# Shaping a minibinder against a lipoyl-binding domain-containing protein

How does a small helical protein grip a surface where oily side chains lie among charges and exposed backbone? It has to cover the nonpolar groups while offering partners to any polar groups it takes away from water. That is the problem posed by this target, a lipoyl-binding domain-containing protein from the Bacteroidota/Chlorobiota group.

Target sequence: MLEKDKTLRNFTIGGIYYKTSLTNKFKNREPYEEPNTNLVKAFIPGTIVEIKVKHGQKVLEGEPLLLLEAMKMRNIIIAPKDARIKKLWVKVNDLVSRNQLLIELY

The binder has 79 residues arranged in three helices.

Starting design: SREDAEEAERIFEALLELLEKTLDKLEEKGLEKEFEEMKEISQEIFQDYQYYKQKGKFEELKEKLRKYYDFVEDFYRRV

In silico complex, binder last:
């Protein structure tokens, strides 16, 4: 039975996840680049089922921008910061890939 | 760090595949209660992913995603 409570969140990390990139950490230092929070991208592939905003609209950090249907559920894409909508790159019913640009902010 | 951000993204990608497999398995077996519960857990994962990523808290994101991955993998094996 799946349990959805605080005990679920307290499970300790087991041994073998993703190992490949840790071995050369100090040797392969690259310049840090800040995330570009003006580019709102899909975090999973799916279908656009609702767009809640328009060009020029003011949005606040955390505000829902659109709904993406994926994995049999509707997933909220949120505004990463206070901003305005510069451009909508997608329409309702578009099929999108992970990391595909959805909305541009300014 | 950049290394933490890259690792977090790799873990998230693996977690997405695992979540999809788990939901498919639960649906195939007709485990409706578990299916709905796993969808709720997926939503928590996606909210945490968006929050920690937007704040640049990649070390915390990496650690949370590892915990989620281990939990879902263990659950997947048991069902």
């Amino acid at each position: 039975m799946l349990e959805k409570d605080k005990t679920l969140r307290n499970f300790t990390i087991g041994g073998i996840y993703y190992k490949t990139s840790l071995t050369n950490k100090f040797k392969n230092r690259e310049p840090y680049e800040e995330p570009n929070t003006n580019l709102v991208k899909a975090f999973i592939p799916g279908t656009i089922v609702e767009i809640k905003v328009k060009h020029g609209q003011k949005v606040l950090e955390g505000e829902p921008l659109l709904l993406l249907e994926a994995m049999k559920m509707r997933n909220i894409i949120i505004a990463p910061k206070d901003a305005r909508i510069k451009k909508l790159w997608v329409k309702v019913n578009d099929l999108v890939s992970r990391n595909q640009l959805l909305i541009e902010l300014y | 760090s950049r290394e933490d951000a890259e690792e977090a993204e790799r873990i998230f990608e693996a977690l997405l595949e695992l979540l999809e497999k788990t939901l498919d398995k639960l649906e195939e077996k007709g485990l409706e209660k578990e299916f709905e519960e796993m969808k709720e857990i997926s939503q928590e994962i996606f909210q945490d992913y968006q929050y920690y990523k937007q704040k640049g808290k990649f070390e915390e994101l990496k650690e949370k995603l590892r915990k989620y991955y281990d939990f879902v993998e263990d659950f997947y094996r048991r069902v």

Every structure and outcome here is computed, and none is measured. Each candidate is made from the current lead, the best design so far, and compared with it. Substitutions always refer to the binder.

## 1. R2K, M38F and R66E

The binder's Arg2, Met38 and Arg66, one on each helix, have no lasting contact with the target. What happens when they become lysine, phenylalanine and glutamate?

Prediction: The combination is neutral, and the starting design remains the current lead. Lys2 settles against target Tyr32 with no evident benefit, while the other two positions stay uninvolved.

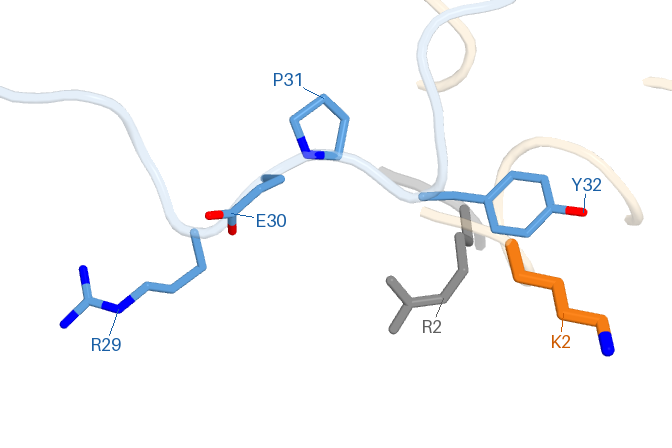
R2K near target Arg29, Pro31 and Tyr32, with the old side chain in gray, the new one in orange and target residues in blue. Here and below, any dashes link polar atoms that lie close in one sampled model; only those that persist from model to model count as bonds in the text.

## 2. R2K and Q54A

On helix 2, Gln54 hydrogen-bonds to target Glu61 and rests on target Pro80. What if it shrinks to alanine, alongside the same R2K?

Prediction: This candidate ranks better and becomes the current lead. Ala54 keeps the proline contact without the hydrogen bond, and Lys2 only grazes target Tyr32. The binder shifts, losing contacts from Phe35 to target Lys72 and from Phe46 to target Ile44 and Met71. A shorter residue at 54 may let the helix sit more comfortably, though neither substitution is tested alone.

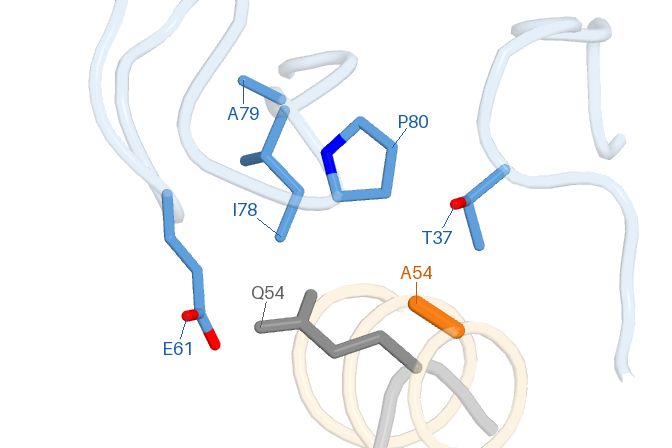
Q54A with target Glu61, Ile78 and Pro80.

## 3. E44D, Q50M and D74I

Gln50 on helix 2 lies against target Phe43 and Ile78 and hydrogen-bonds to the target backbone at Ile76 and Ile78. How does methionine fare there, with substitutions at the binder's unengaged Glu44 and Asp74?

Prediction: It ranks worse. Met50 preserves the packing but loses the hydrogen bonds, and Ile74 brushes target Lys4. Binder Gln43 also loses its bond to the backbone of target Arg74. Leaving the target's backbone without these polar partners is a likely cost.

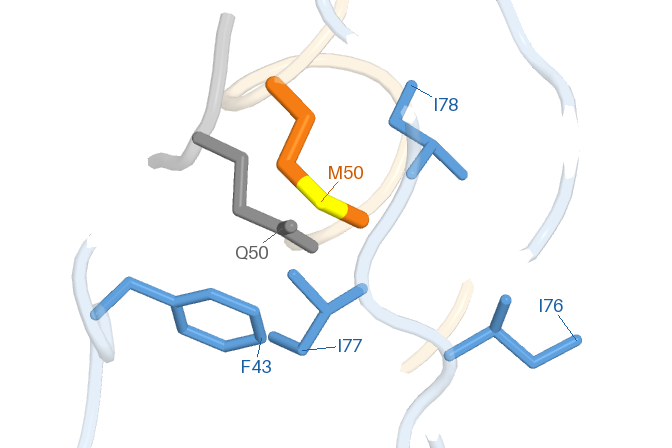
Q50M with target Phe43, Ile76 and Ile78.

## 4. E13L and F46L

Glu13 on helix 1 just reaches target Arg98, while Phe46 on helix 2 presses against target Phe43 and Asn75. What does leucine do in both places?

Prediction: The pair is strongly deleterious. Leu13 lies against the arginine and Leu46 keeps both neighbours, so the contacts alone do not explain the drop. Leucine may fill the space less well than an aromatic ring, and removing a negative charge near arginine may also matter.

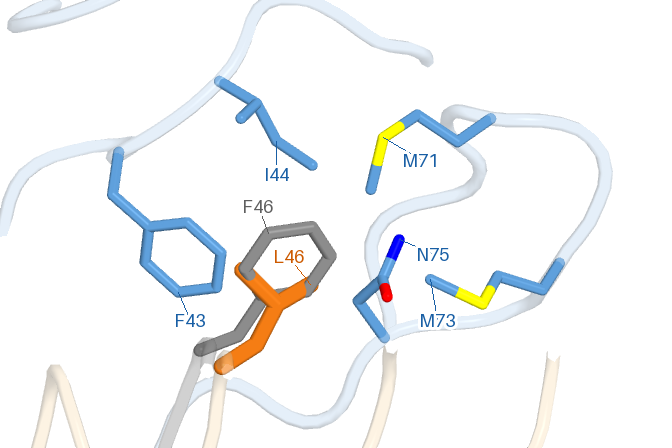
F46L with target Phe43, Ile44 and Asn75.

## 5. E27K, S42D and E44D

Glu27 on helix 1 forms a salt bridge with target Lys72. On helix 2, Ser42 meets target Met73 and Glu44 has no regular partner. What follows from lysine at 27 and aspartate at the other two?

Prediction: The candidate ranks far worse. Lys27 loses the salt bridge and scarcely meets the target lysine, while Asp42 stays against the methionine. Stripping water from a carboxylate beside a nonpolar side chain is a plausible penalty, though its share cannot be separated out.

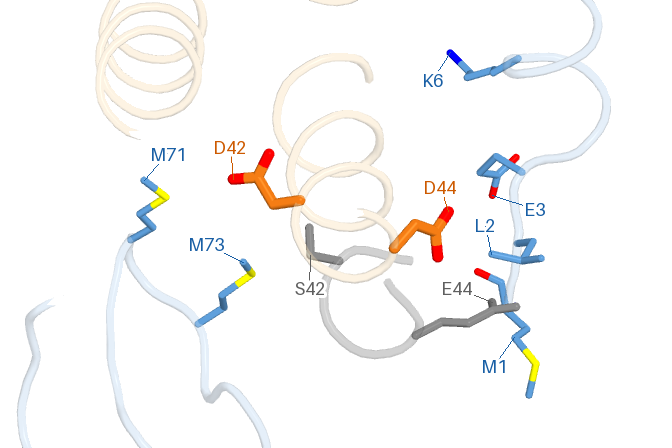
S42D and E44D with target Lys6, Met71 and Met73.

## 6. E3R and Q47L

Neither Glu3 on helix 1 nor Gln47 on helix 2 consistently touches the target. Does it matter if the first reverses its charge and the second turns nonpolar?

Prediction: Together they are beneficial, and both are carried forward. Arg3 stays free, and Leu47 lightly touches target Ile78. In the shifted complex, binder Glu13 rests on target Arg98 and binder Phe35 regains target Lys72, so the benefit may come indirectly, through how the binder sits.

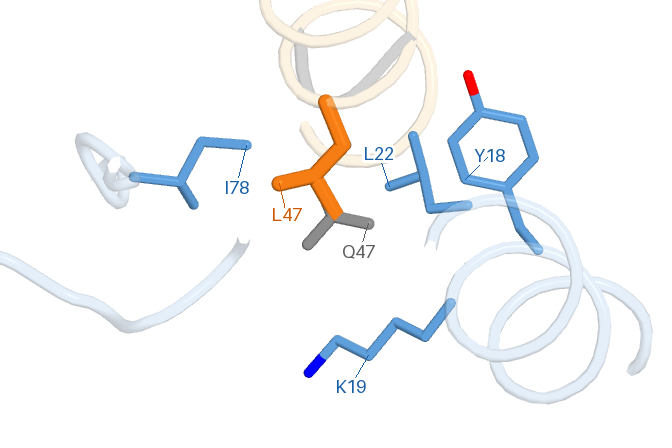
Q47L near target Leu22 and Ile78, with the old binder overlaid on the new pose.

## 7. L19Y, E27K and E60K

On helix 1, Leu19 contacts target Met71 and Glu27 pairs with target Lys72, while Glu60 on helix 3 has no partner. How do a tyrosine and two lysines compare?

Prediction: They rank far worse. Tyr19 still meets the methionine, but neither lysine engages the target. Although the start of helix 1 gains contacts, binder Ser42 leaves target Met73 and binder Gln43 loses its backbone hydrogen bond. The bulky tyrosine may be nudging helix 2 out of place.

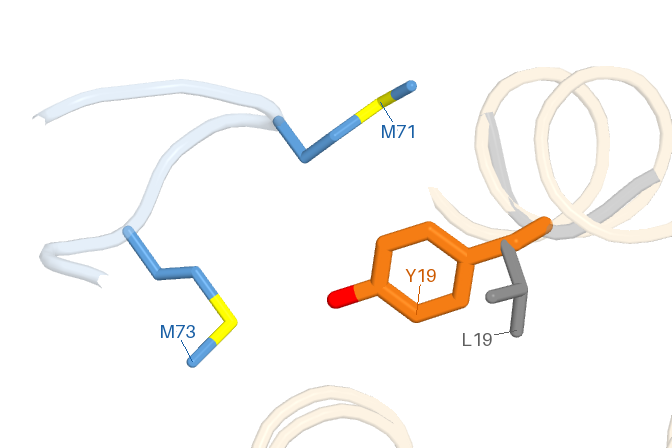
L19Y beside target Met71 and Met73, with the old binder overlaid on the new pose.

## 8. E44Y and F71I

Glu44 on helix 2 makes no lasting contact, and Phe71 on helix 3 leans on target Leu8. What if the first gains a ring and the second loses one?

Prediction: The ranking hardly moves, and the current lead stays. Tyr44 meets target Phe11, Ile71 meets target Tyr18, and helix 2 picks up target Ile13 and Gly14. Added contacts need not make a better design.

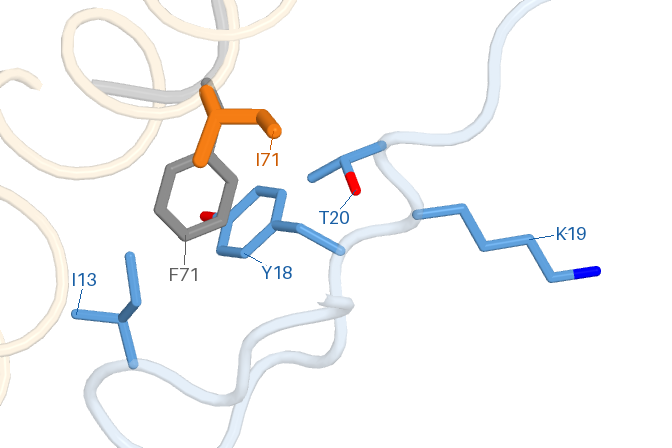
F71I near target Ile13 and Tyr18, with the old binder overlaid on the new pose.

## 9. L19K, F71L and F75W

Binder Leu19 and Phe71 touch target Met71 and Leu8 respectively, while Phe75 on helix 3 is unengaged. What comes of lysine, leucine and tryptophan here?

Prediction: The set is deleterious. Lys19 only skims the methionine, and neither Leu71 nor Trp75 holds a contact. Helix 1 finds other partners, but binder Gln43 again loses its backbone bond. A charge at 19 probably suits methionine poorly, though the helix 3 substitutions may contribute.

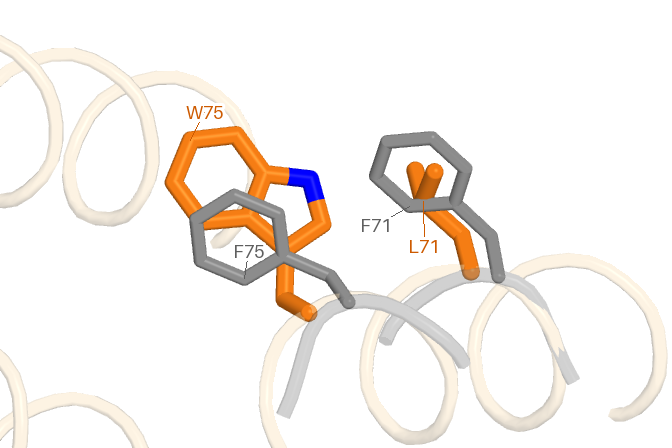
F71L and F75W, with the old binder overlaid on the new pose and no target residue near enough to draw.

## 10. E20K and E60I

Glu20 on helix 1 brushes target Met71, and Glu60 on helix 3 has no stable contact. How much depends on these two acids?

Prediction: Replacing both is neutral, so neither substitution is kept. Lys20 retains the glancing contact, and Ile60 just reaches target Leu22 and Phe26. Both positions seem peripheral.

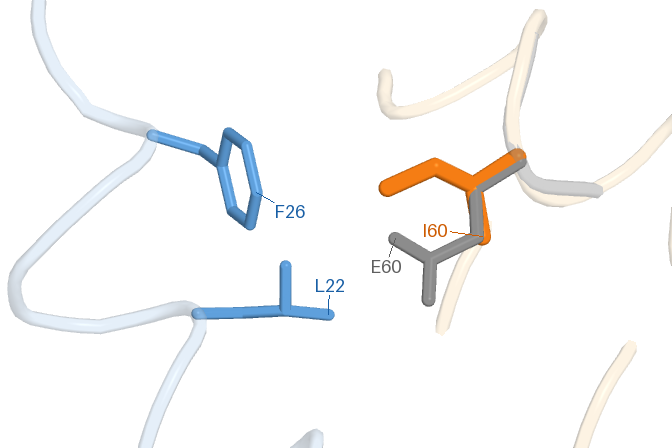
E60I near target Leu22 and Phe26, with the old binder overlaid on the new pose.

## 11. K2R, E40R and A54N

In the current lead, Lys2 and Glu40 lack regular partners, and Ala54 sits on target Pro80. What is the effect of two arginines and an asparagine?

Prediction: This candidate ranks better and takes over as the current lead. Arg2 lies against target Tyr32, Arg40 stays free, and Asn54 keeps the proline contact. Binder Phe58 also gains target Pro35. Closer packing along this target loop may help, but no single substitution can claim the credit.

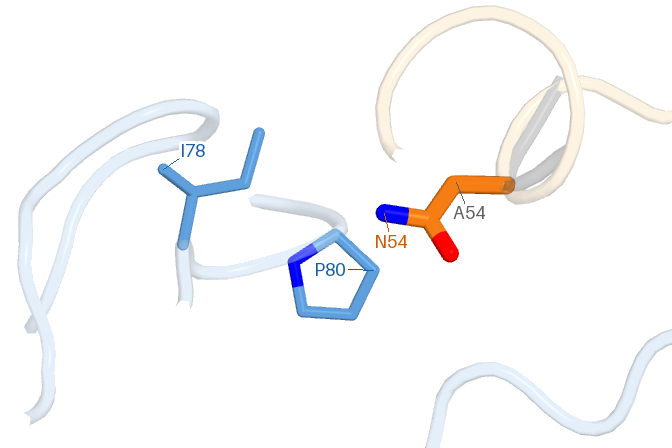
A54N beside target Ile78 and Pro80, with the old binder overlaid on the new pose.

## 12. A14S and Y69V

Ala14 on helix 1 has no target partner, and Tyr69 on helix 3 grazes target Tyr17 and Lys19. What do serine and valine change?

Prediction: The result is neutral, leaving the current lead in place. Neither new residue engages the target, and binder Phe58 slips off target Pro35. The tyrosine's faint contacts appear dispensable.

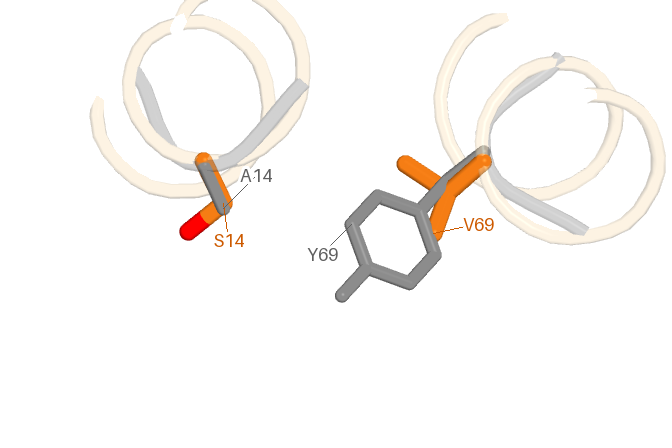
Y69V and A14S, with the old binder overlaid on the new pose and no target residue near enough to draw.

## 13. R2V and R66N

Binder Arg2 rests on target Tyr32, while Arg66 on helix 3 skims target Ile13 and Gly14. What if both become smaller and uncharged?

Prediction: The candidate ranks about level and is not kept. Val2 brushes target Pro31, Asn66 has no partner, and binder Phe58 again leaves target Pro35. These loop contacts therefore seem optional.

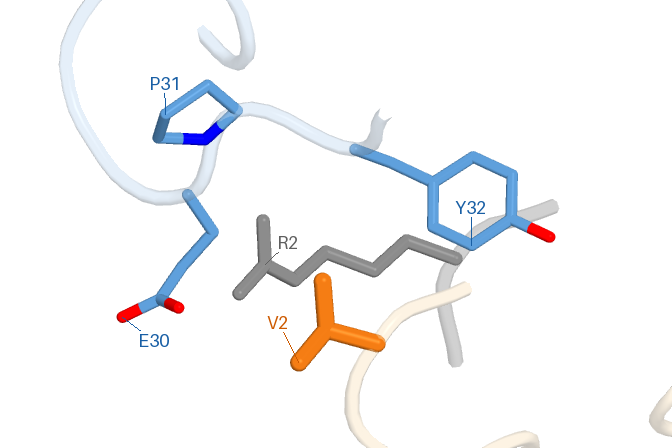
R2V with target Glu30, Pro31 and Tyr32.

## 14. L19I, E27K and R66Q

Binder Leu19 now only grazes target Met71, binder Glu27 still pairs with target Lys72, and binder Arg66 keeps its light contacts. Where do isoleucine, lysine and glutamine leave the design?

Prediction: It ranks about the same, and the current lead stands. Lys27 loses the salt bridge, but Ile19 and binder Leu16 close against target Met71, and Gln66 hydrogen-bonds to target Tyr18. Either these gains offset the loss or the bridge matters little. This suggests that the substitutions accompanying E27K contribute to the drops in candidates 5 and 7.

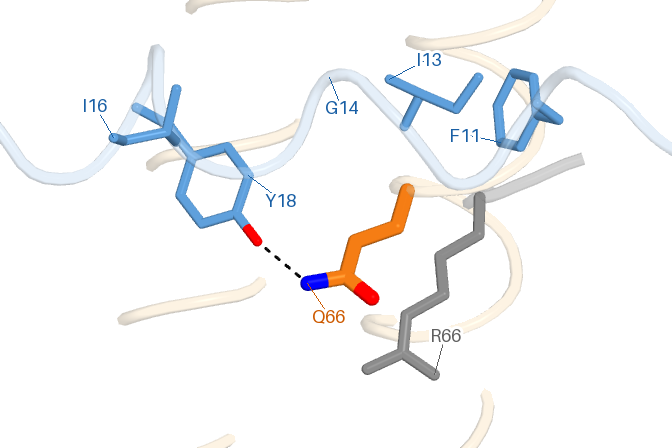
R66Q with target Ile13, Gly14 and Tyr18.

## 15. E9Q and K39D

Glu9 on helix 1 forms a salt bridge with target Arg98, and Lys39 on helix 2 lies along target Met73. What happens when one charge is removed and the other reversed?

Prediction: The effect is strongly deleterious. Gln9 lets go of the arginine, and Asp39 remains against the methionine, which loses binder Gln43 and gains binder Leu23. The missing bridge may be responsible, as may placing a carboxylate where lysine offers a long hydrocarbon stem.

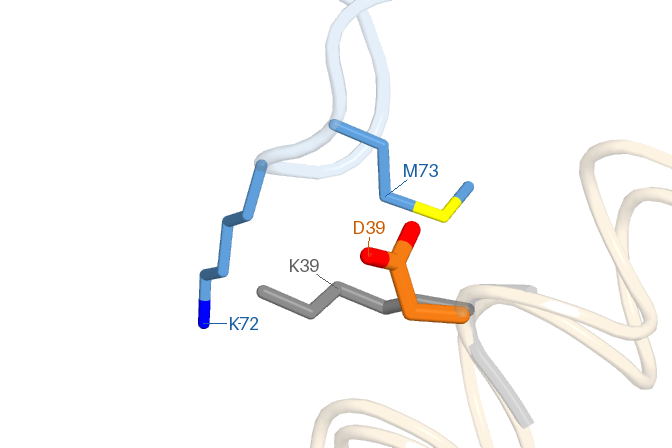
K39D with target Lys72 and Met73.

## 16. E17D and R66I

Glu17 on helix 1 just reaches target Ser21, as binder Arg66 does target Ile13 and Gly14. How do a shorter acid and a branched nonpolar residue fare?

Prediction: They are neutral and are not adopted. Neither holds a contact. Binder Asp48 gains target Tyr18, while binder Phe58 leaves target Tyr32 and Pro35, apparently an exchange of minor interactions.

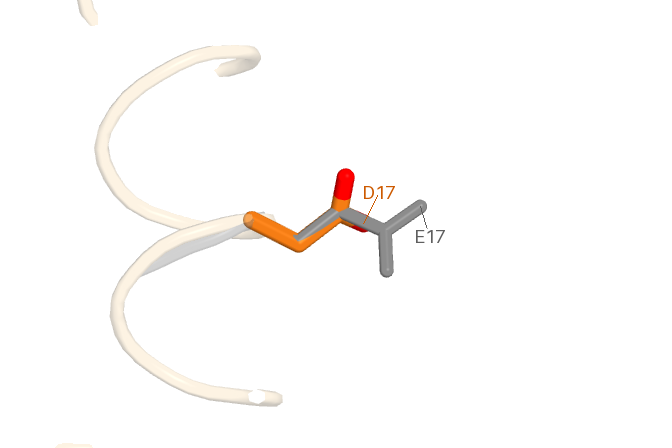
E17D, with the old binder overlaid on the new pose and no target residue near enough to draw.

## What this target wants from a binder

Candidate 11 is the best overall. It differs from the start by E3R, E40R, Q47L and Q54N, ranks far better, and has a confidently predicted interface.

Final design: SRRDAEEAERIFEALLELLEKTLDKLEEKGLEKEFEEMKRISQEIFLDYQYYKNKGKFEELKEKLRKYYDFVEDFYRRV

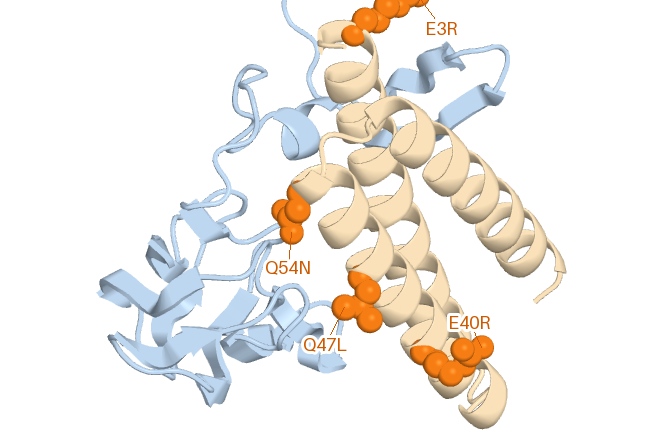
The final complex, with the target in pale blue, the binder in pale orange and side chains that differ from the start as orange spheres.

The predictions favor a nonpolar centre, with binder Phe12, Phe46 and Tyr49 around target Phe43, and binder Leu16 and Leu23 on target Ile44 and Met71. Beside it, they favor glutamines at binder positions 43 and 50, whose amides hydrogen-bond to the target backbone at Arg74, Ile76 and Ile78.

Complementary charges line the modelled rim. Binder Glu9 and Glu13 pair with target Arg98, binder Lys55 with target Glu61, and binder Asp24 and Glu27 with target Lys72, although Glu27 is replaceable in one combination. Higher-ranking binders also carry leucine or isoleucine at 19, leucine at 47, and alanine or asparagine at 54.

The predictions disfavor binders with aspartate at 39 or 42 beside target Met73, tyrosine or lysine at 19, leucine at 46, methionine at 50, or no acid at 9 or 13. Each of these is seen only alongside other substitutions, so the individual preferences remain inferences.